Changing a nanobody against a Burkholderia PAAR protein

The target is a PAAR repeat-containing protein from the Burkholderia cepacia complex, possibly a single domain of it: MKRPICVGDATTHGGVVKTASSTFDLDGRKVALLHDVVSCPEHGDNPIMECGEGYSEGGRKWVVHRCRTRCGSQVIASSTGMKIA

The starting nanobody, numbered sequentially along its chain: QVQLQQSGGGLVQAGGSLRLSCAASGRTLDGYLVGWFRQAPGKEREFVGGILWSVGATTYADSVRGRFTISRDDAKATVYLQMNSLKPEDTAVYYCATQSSKRLTLDPEGNWIWGQGTQVTVSS

Co-folded model of the target and the binder:
Amino acid sequence: MKRPICVGDATTHGGVVKTASSTFDLDGRKVALLHDVVSCPEHGDNPIMECGEGYSEGGRKWVVHRCRTRCGSQVIASSTGMKIA
Amino acid sequence: QVQLQQSGGGLVQAGGSLRLSCAASGRTLDGYLVGWFRQAPGKEREFVGGILWSVGATTYADSVRGRFTISRDDAKATVYLQMNSLKPEDTAVYYCATQSSKRLTLDPEGNWIWGQGTQVTVSS
Repeated sequence: MKRPICVGDATTHGGVVKTASSTFDLDGRKVALLHDVVSCPEHGDNPIMECGEGYSEGGRKWVVHRCRTRCGSQVIASSTGMKIA
Repeated sequence: QVQLQQSGGGLVQAGGSLRLSCAASGRTLDGYLVGWFRQAPGKEREFVGGILWSVGATTYADSVRGRFTISRDDAKATVYLQMNSLKPEDTAVYYCATQSSKRLTLDPEGNWIWGQGTQVTVSS
């Protein structure tokens, strides 16, 4: 399973994940689902357009590391995901 | 085959705390959802909260959010339910459960494997 994305995670365009619609908390932050919103300094707020496999909630799948947003950015999971060296 | 052995429970006064334990054997929990359910007399079994084992992400029913905490001990393959600020309406038989497959959903109609249950009674 790829690392899940939570509210507050960064994008490759310098934005952050603004919304997370799931009921699951990971380290005090909600896990994002497909179509949750990121900010973008270049393009404004826009939705996440990709999701992972495996887990869903209410028909919406979890967003995982490097899923793309409408503006072309990718969401980046924190370095402390499931496996900590 | 996974087996779930529960411990803890009992009688407590309102406002008190209890910790339930559920130890798994016969299968790894990695990649599986582990949950807590409860059933009061004459009512349907209801979801209390859950943890996705490999990730550590948790979710809770609204009725217990902020009062109950789920944690795990990987080395002992054990999940815990810490119940604080208990109320008489928390009185129920509590069950731990895990899914028989890695098809991860909160659907109560899923294929759950159940522990034996433990009584929690909260007096006023």

All structures and binding changes here are a computational model's predictions, not measurements.

The first round makes G50H and S54I in the binder's CDR2, and predicted binding is weaker. G50 only grazes the target's F24, and the binder's S54 only grazes the target's M82. The variant has no reliable pose, so its contacts cannot be read. Both replacements add bulk and may crowd the interface, but their effects cannot be separated.

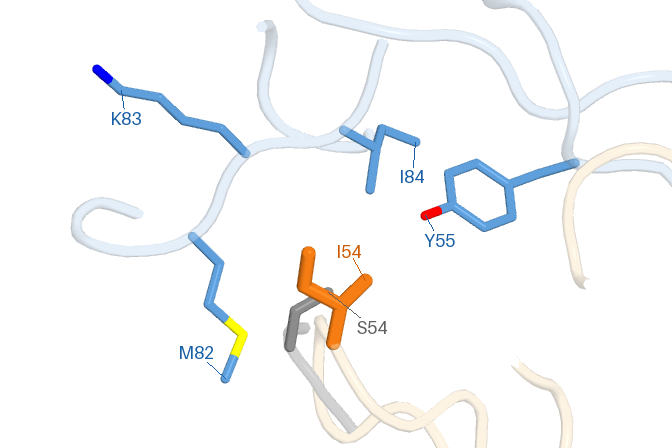
S54I near the target's Y55, M82, K83 and I84, with the old side chain gray, the new one orange and target residues blue. Here and below, any dashes link polar atoms that lie close in one sampled model; the text follows the consensus of the predictions, so the two can differ.

Round two tries L104I in CDR3, which ranks about level with the current lead, still the starting design. Leucine rests against the target's Y55, while isoleucine reaches both Y55 and F24. Meanwhile the binder's L106 loses its own contact with F24, so the swap seems only to redistribute hydrophobic contact. It is not kept.

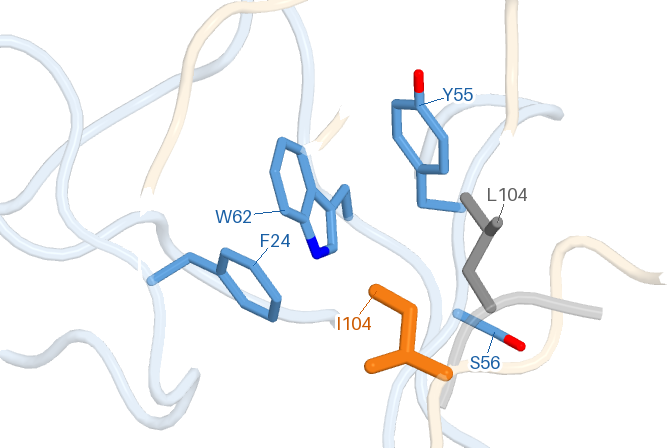
L104I with the target's F24, Y55, S56 and W62.

Round three pairs A57F with T59D in CDR2, for a predicted loss. The binder's A57 sits against the target's F24 and L26. Its T59 hydrogen-bonds to the target's T23, including the backbone, and lies against T23 and F24. The model cannot place the variant with confidence. A ring may be too large for the alanine's space, and aspartate brings a charge next to F24; either could be responsible.

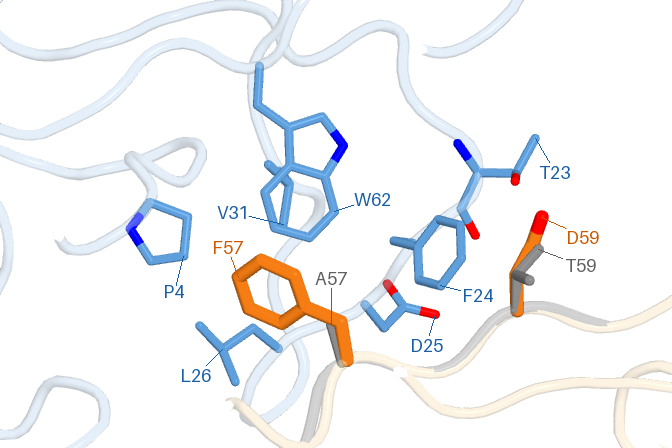
A57F and T59D with target residues including T23, F24, D25 and L26.

In round four, L33I in CDR1 leaves predicted binding essentially unchanged. Both side chains lean on the target's F24, which suggests that either aliphatic shape can serve in this setting. The current lead keeps its leucine.

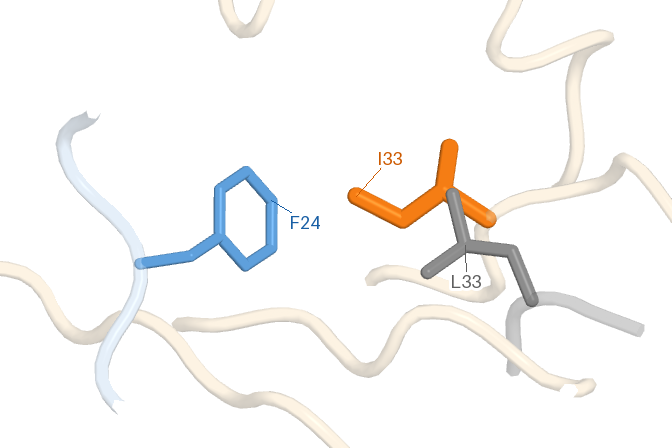
L33I beside the target's F24.

Round five combines A57R in CDR2 with T105I in CDR3, and the variant is far inferior by the score. It has no dependable pose. The binder's T105 has no stable contact to lose, whereas its A57 faces the target's hydrophobic F24 and L26, an unlikely home for a long, charged arginine. That makes A57R the more natural suspect, without proving it.

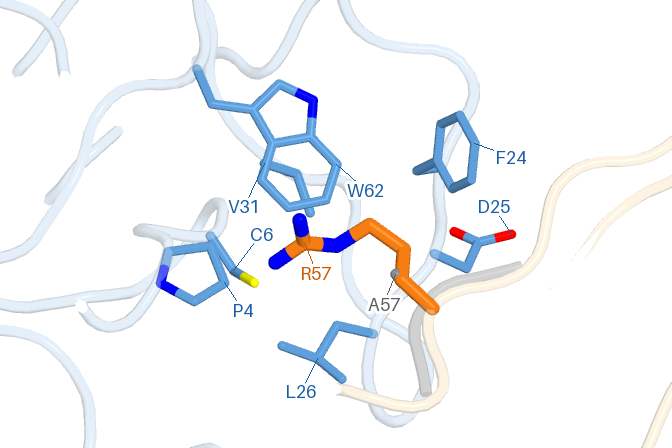
A57R with target residues including F24, D25, L26 and W62.

Round six makes T59F alone, and it ranks lower. Phenylalanine lacks the hydroxyl with which the binder's threonine can hydrogen-bond to the target's T23, and it needs much more room beside F24. With no trustworthy pose, I cannot say which matters more, but this loss belongs to position 59.

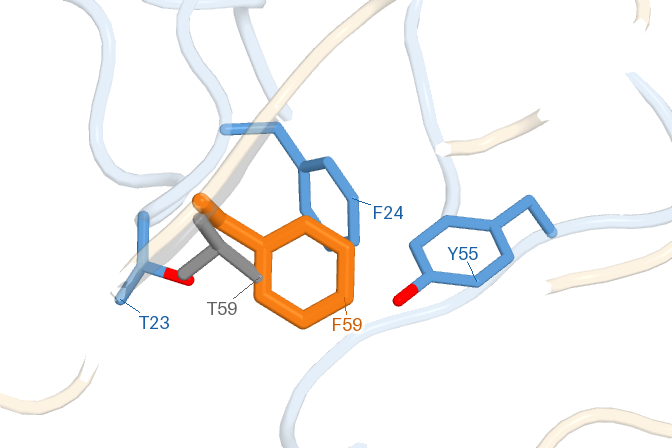
T59F with the target's T23, F24 and Y55.

With L33Y and T59V in round seven, predicted binding is weaker and the pose is uncertain. Valine nearly matches threonine in shape but has no hydroxyl for the target's T23, so the result fits a need for that polar contact. However, tyrosine also enlarges the binder's residue 33 where it meets the target's F24, and could account for the loss itself.

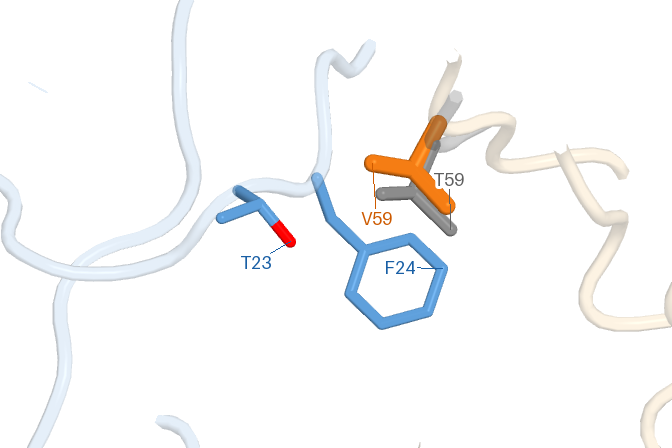
T59V with the target's T23 and F24.

Round eight brings A57R together with T58H, giving a large predicted loss. The binder's T58 forms a main-chain hydrogen bond with the target's D25, which histidine could in principle preserve. No reliable pose shows whether it does. Arginine at binder position 57 has now accompanied a steep drop with different partners, strengthening the suspicion that it does not suit the target's F24 and L26.

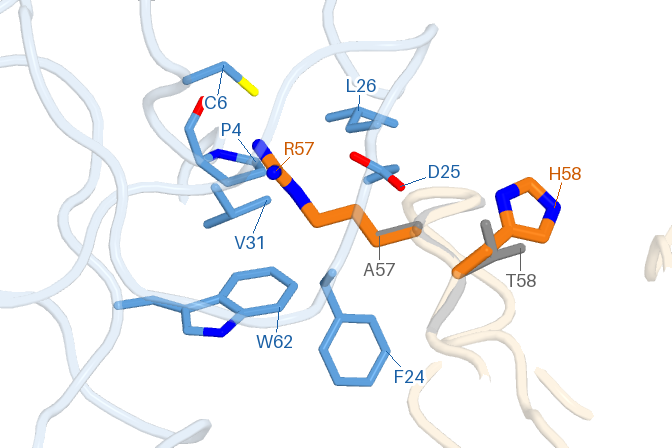
A57R and T58H with target residues including F24, D25 and L26.

Round nine, A57S with L106A, ranks far lower. Both original binder residues touch the target's F24, one from CDR2 and the other from CDR3. Serine makes the first more polar, and alanine removes most of the second. Poorer hydrophobic cover for F24 is a plausible reading, though the variant's placement is too uncertain to confirm it.

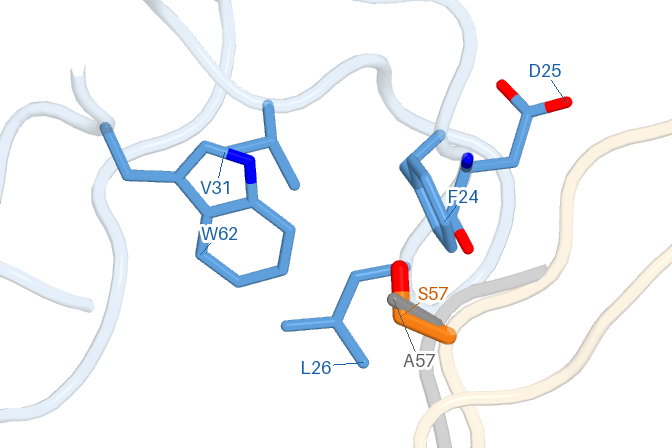
A57S with target residues including F24, L26 and W62.

Round ten introduces L52F and V55S in CDR2, and predicted binding is much weaker. The binder's L52 lies against the target's W62, and its V55 against the target's M82. One change enlarges a nonpolar side chain and the other substitutes a small polar one, so either might spoil the fit. The model settles on no clear pose, and the starting design remains the current lead.

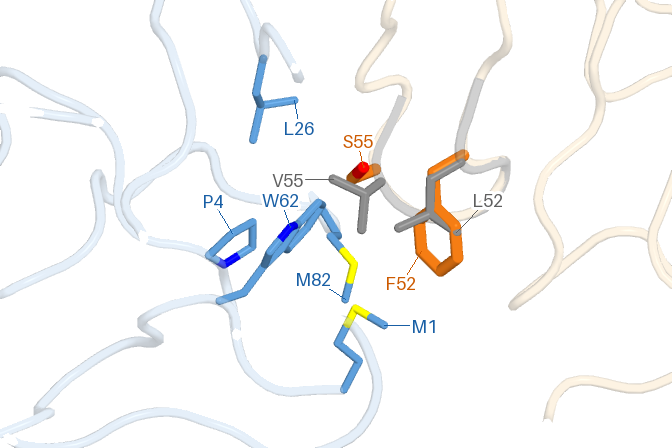
L52F and V55S with target residues including L26, W62 and M82.

Round eleven makes K102G in CDR3, a large predicted gain. The lysine has no consistent target contact, and the glycine merely brushes the target's G54, so direct contacts do not explain the result. Glycine permits backbone angles that other residues resist, which might help the loop settle; losing the positive charge might also help. This variant becomes the current lead.

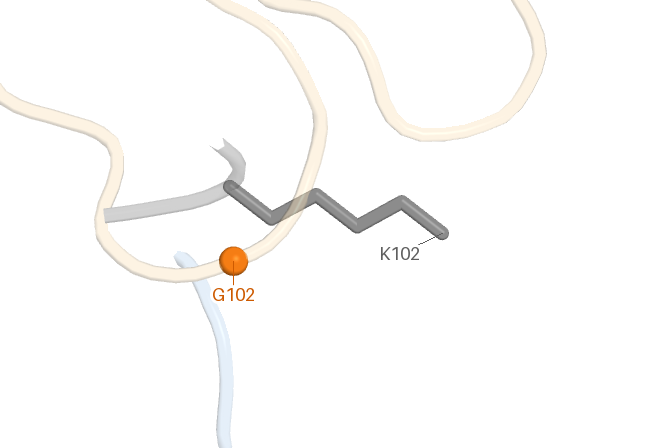
K102G, with no target residue close enough to be drawn.

Round twelve adds R103E and L106F in CDR3, and the result is far superior by the score. The binder's R103 scarcely reaches the target's G54. Glutamate instead hydrogen-bonds to the target's S56, lies along its E57, and bonds to the backbone of its G58 and G59. A carboxylate is a good acceptor for the exposed amides of a glycine-rich loop, which may explain why an acid is welcome beside another acid. F106 keeps the leucine's contact with the target's F24, now ring against ring.

Some contacts of the previous lead disappear: binder L52 with target F24, binder S54 with target M1, and the main-chain bond from binder L104 to target G54. The glutamate's new bonds are the more visible explanation, but neither change is tested alone. Both are carried forward.

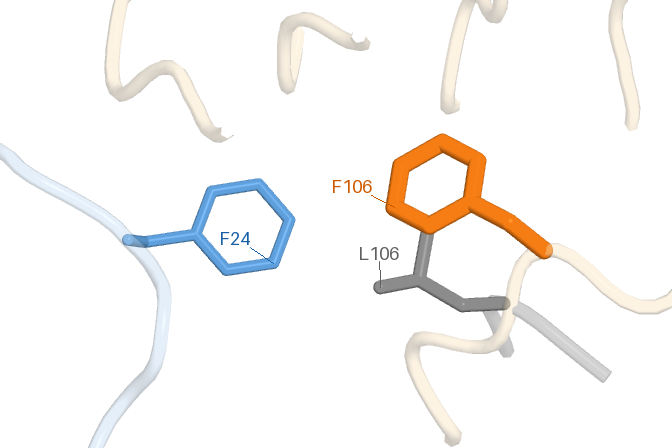
L106F beside the target's F24.

In round thirteen, T28S in CDR1 and S101A in CDR3 make predicted binding stronger. Binder residue 28 has no lasting target contact in either form. At 101, serine only skims the target's Y55, whereas alanine sits against it. A methyl group probably suits that aromatic side chain better than a hydroxymethyl does, although an indirect contribution from T28S cannot be excluded. The pair enters the current lead.

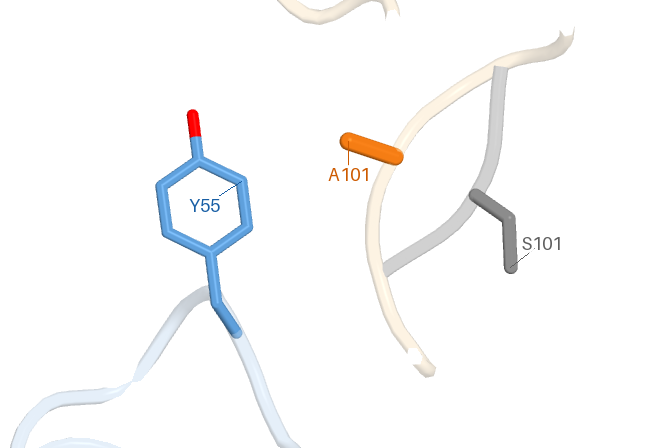
S101A beside the target's Y55.

Round fourteen tests A57V alone, and it ranks far lower. In the current lead, the binder's A57 touches the target's F24; with valine, the pose becomes unreliable. Valine is nonpolar and only modestly larger, so hydrophobicity alone is evidently not enough. I infer a tight space that suits a methyl group, consistent with the earlier losses involving phenylalanine, arginine and the small but polar serine.

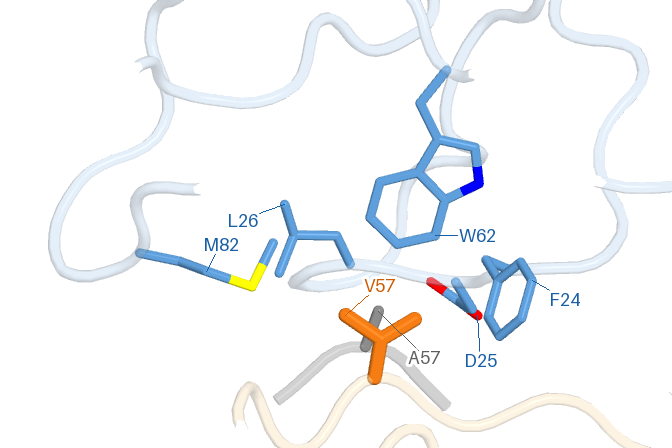
A57V with target residues including F24, L26 and W62.

Round fifteen combines L52F and T58N in CDR2, and the variant is inferior by the score. F52 retains the leucine's contacts with the target's Y55 and W62 and also reaches M1. N58 preserves the main-chain bond to the target's D25. The binder's V55 leaves the target's L26 for M1, P4 and W62. Hydrogen bonds are lost from binder S54 to target Y55 and from binder E103 to the backbone of target G59. The added nonpolar contact apparently fails to make up for what is disturbed, though neither change can be singled out.

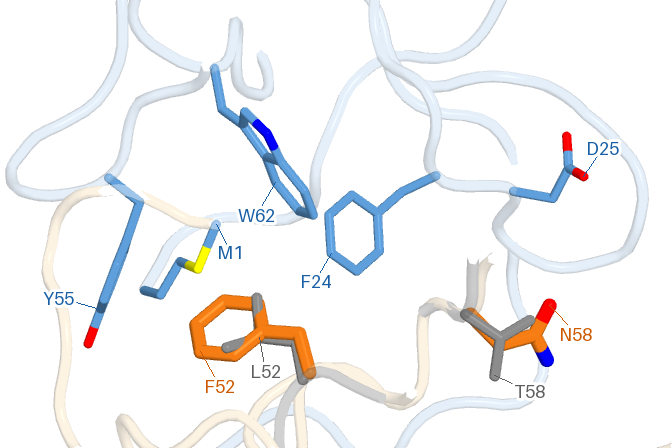
L52F and T58N with the target's M1, F24, D25, Y55 and W62.

Round sixteen makes L33I and L52I, with a large predicted loss. I52 touches the target's F24 as well as Y55 and W62, but I33 no longer holds F24. In CDR3, A101 comes away from the target's Y55 and L104 from the target's E57. Since L33I was neutral earlier, the branching of I52 close to the backbone may be at fault. That test used the starting design, however, so the combination or the altered CDR3 could matter too.

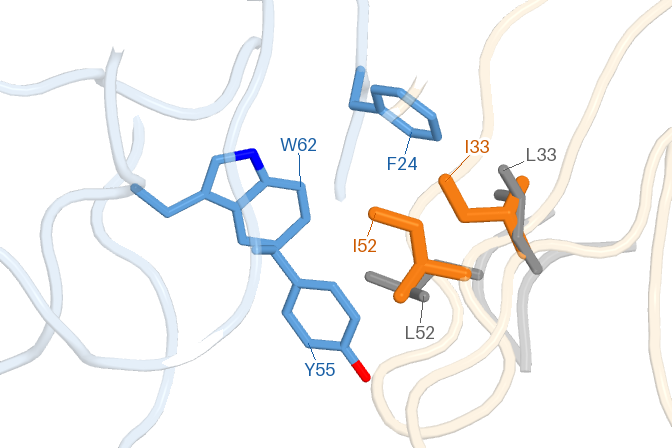
L52I and L33I with the target's F24, Y55 and W62.

The best design is the lead from round thirteen, carrying T28S, S101A, K102G, R103E and L106F. It ranks far above the start and has a confidently predicted interface.

Its sequence is: QVQLQQSGGGLVQAGGSLRLSCAASGRSLDGYLVGWFRQAPGKEREFVGGILWSVGATTYADSVRGRFTISRDDAKATVYLQMNSLKPEDTAVYYCATQSAGELTFDPEGNWIWGQGTQVTVSS

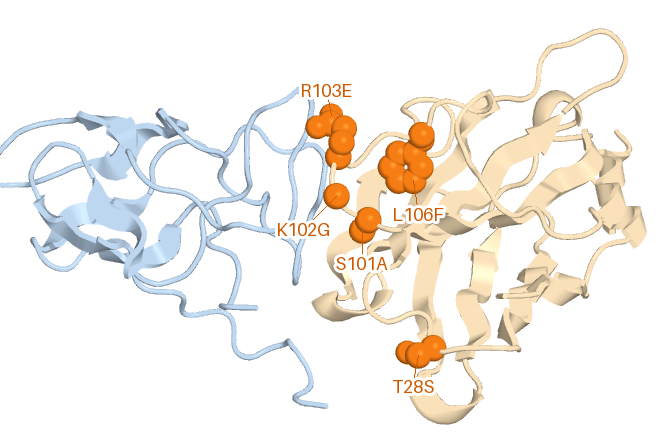
The whole final complex, with the target pale blue, the binder pale orange and side chains that differ from the start as orange spheres.

The predictions favor a binder that fits nonpolar side chains closely around the target's F24, Y55 and W62. Binder L33, A57, L104 and F106 surround F24; L52 and L104 meet Y55 and W62; A101 adds to Y55; and V55 covers the target's L26. Polar contacts flank this core. On one side, binder T59 offers a small hydroxyl-bearing side chain to target T23, and binder T58 pairs its backbone with target D25. Elsewhere, binder S54 hydrogen-bonds to target Y55.

In CDR3, the predictions favor glycine at 102 and, as a pair, glutamate at 103 with phenylalanine at 106. In the best design, G102 and L104 make main-chain bonds with the target's S56, while E103 engages the target loop from S56 to G59. The binder's R65 remains near the target's like-charged K30, an untested possible liability.

The changes to avoid are extra bulk or polarity at binder position 57, replacing T59 and, less certainly, reshaping L52 or shrinking 106. Every variant with a CDR2 change ranks lower, even those that pick up new contacts, so the predictions favor preserving that loop and refining the fit through CDR3.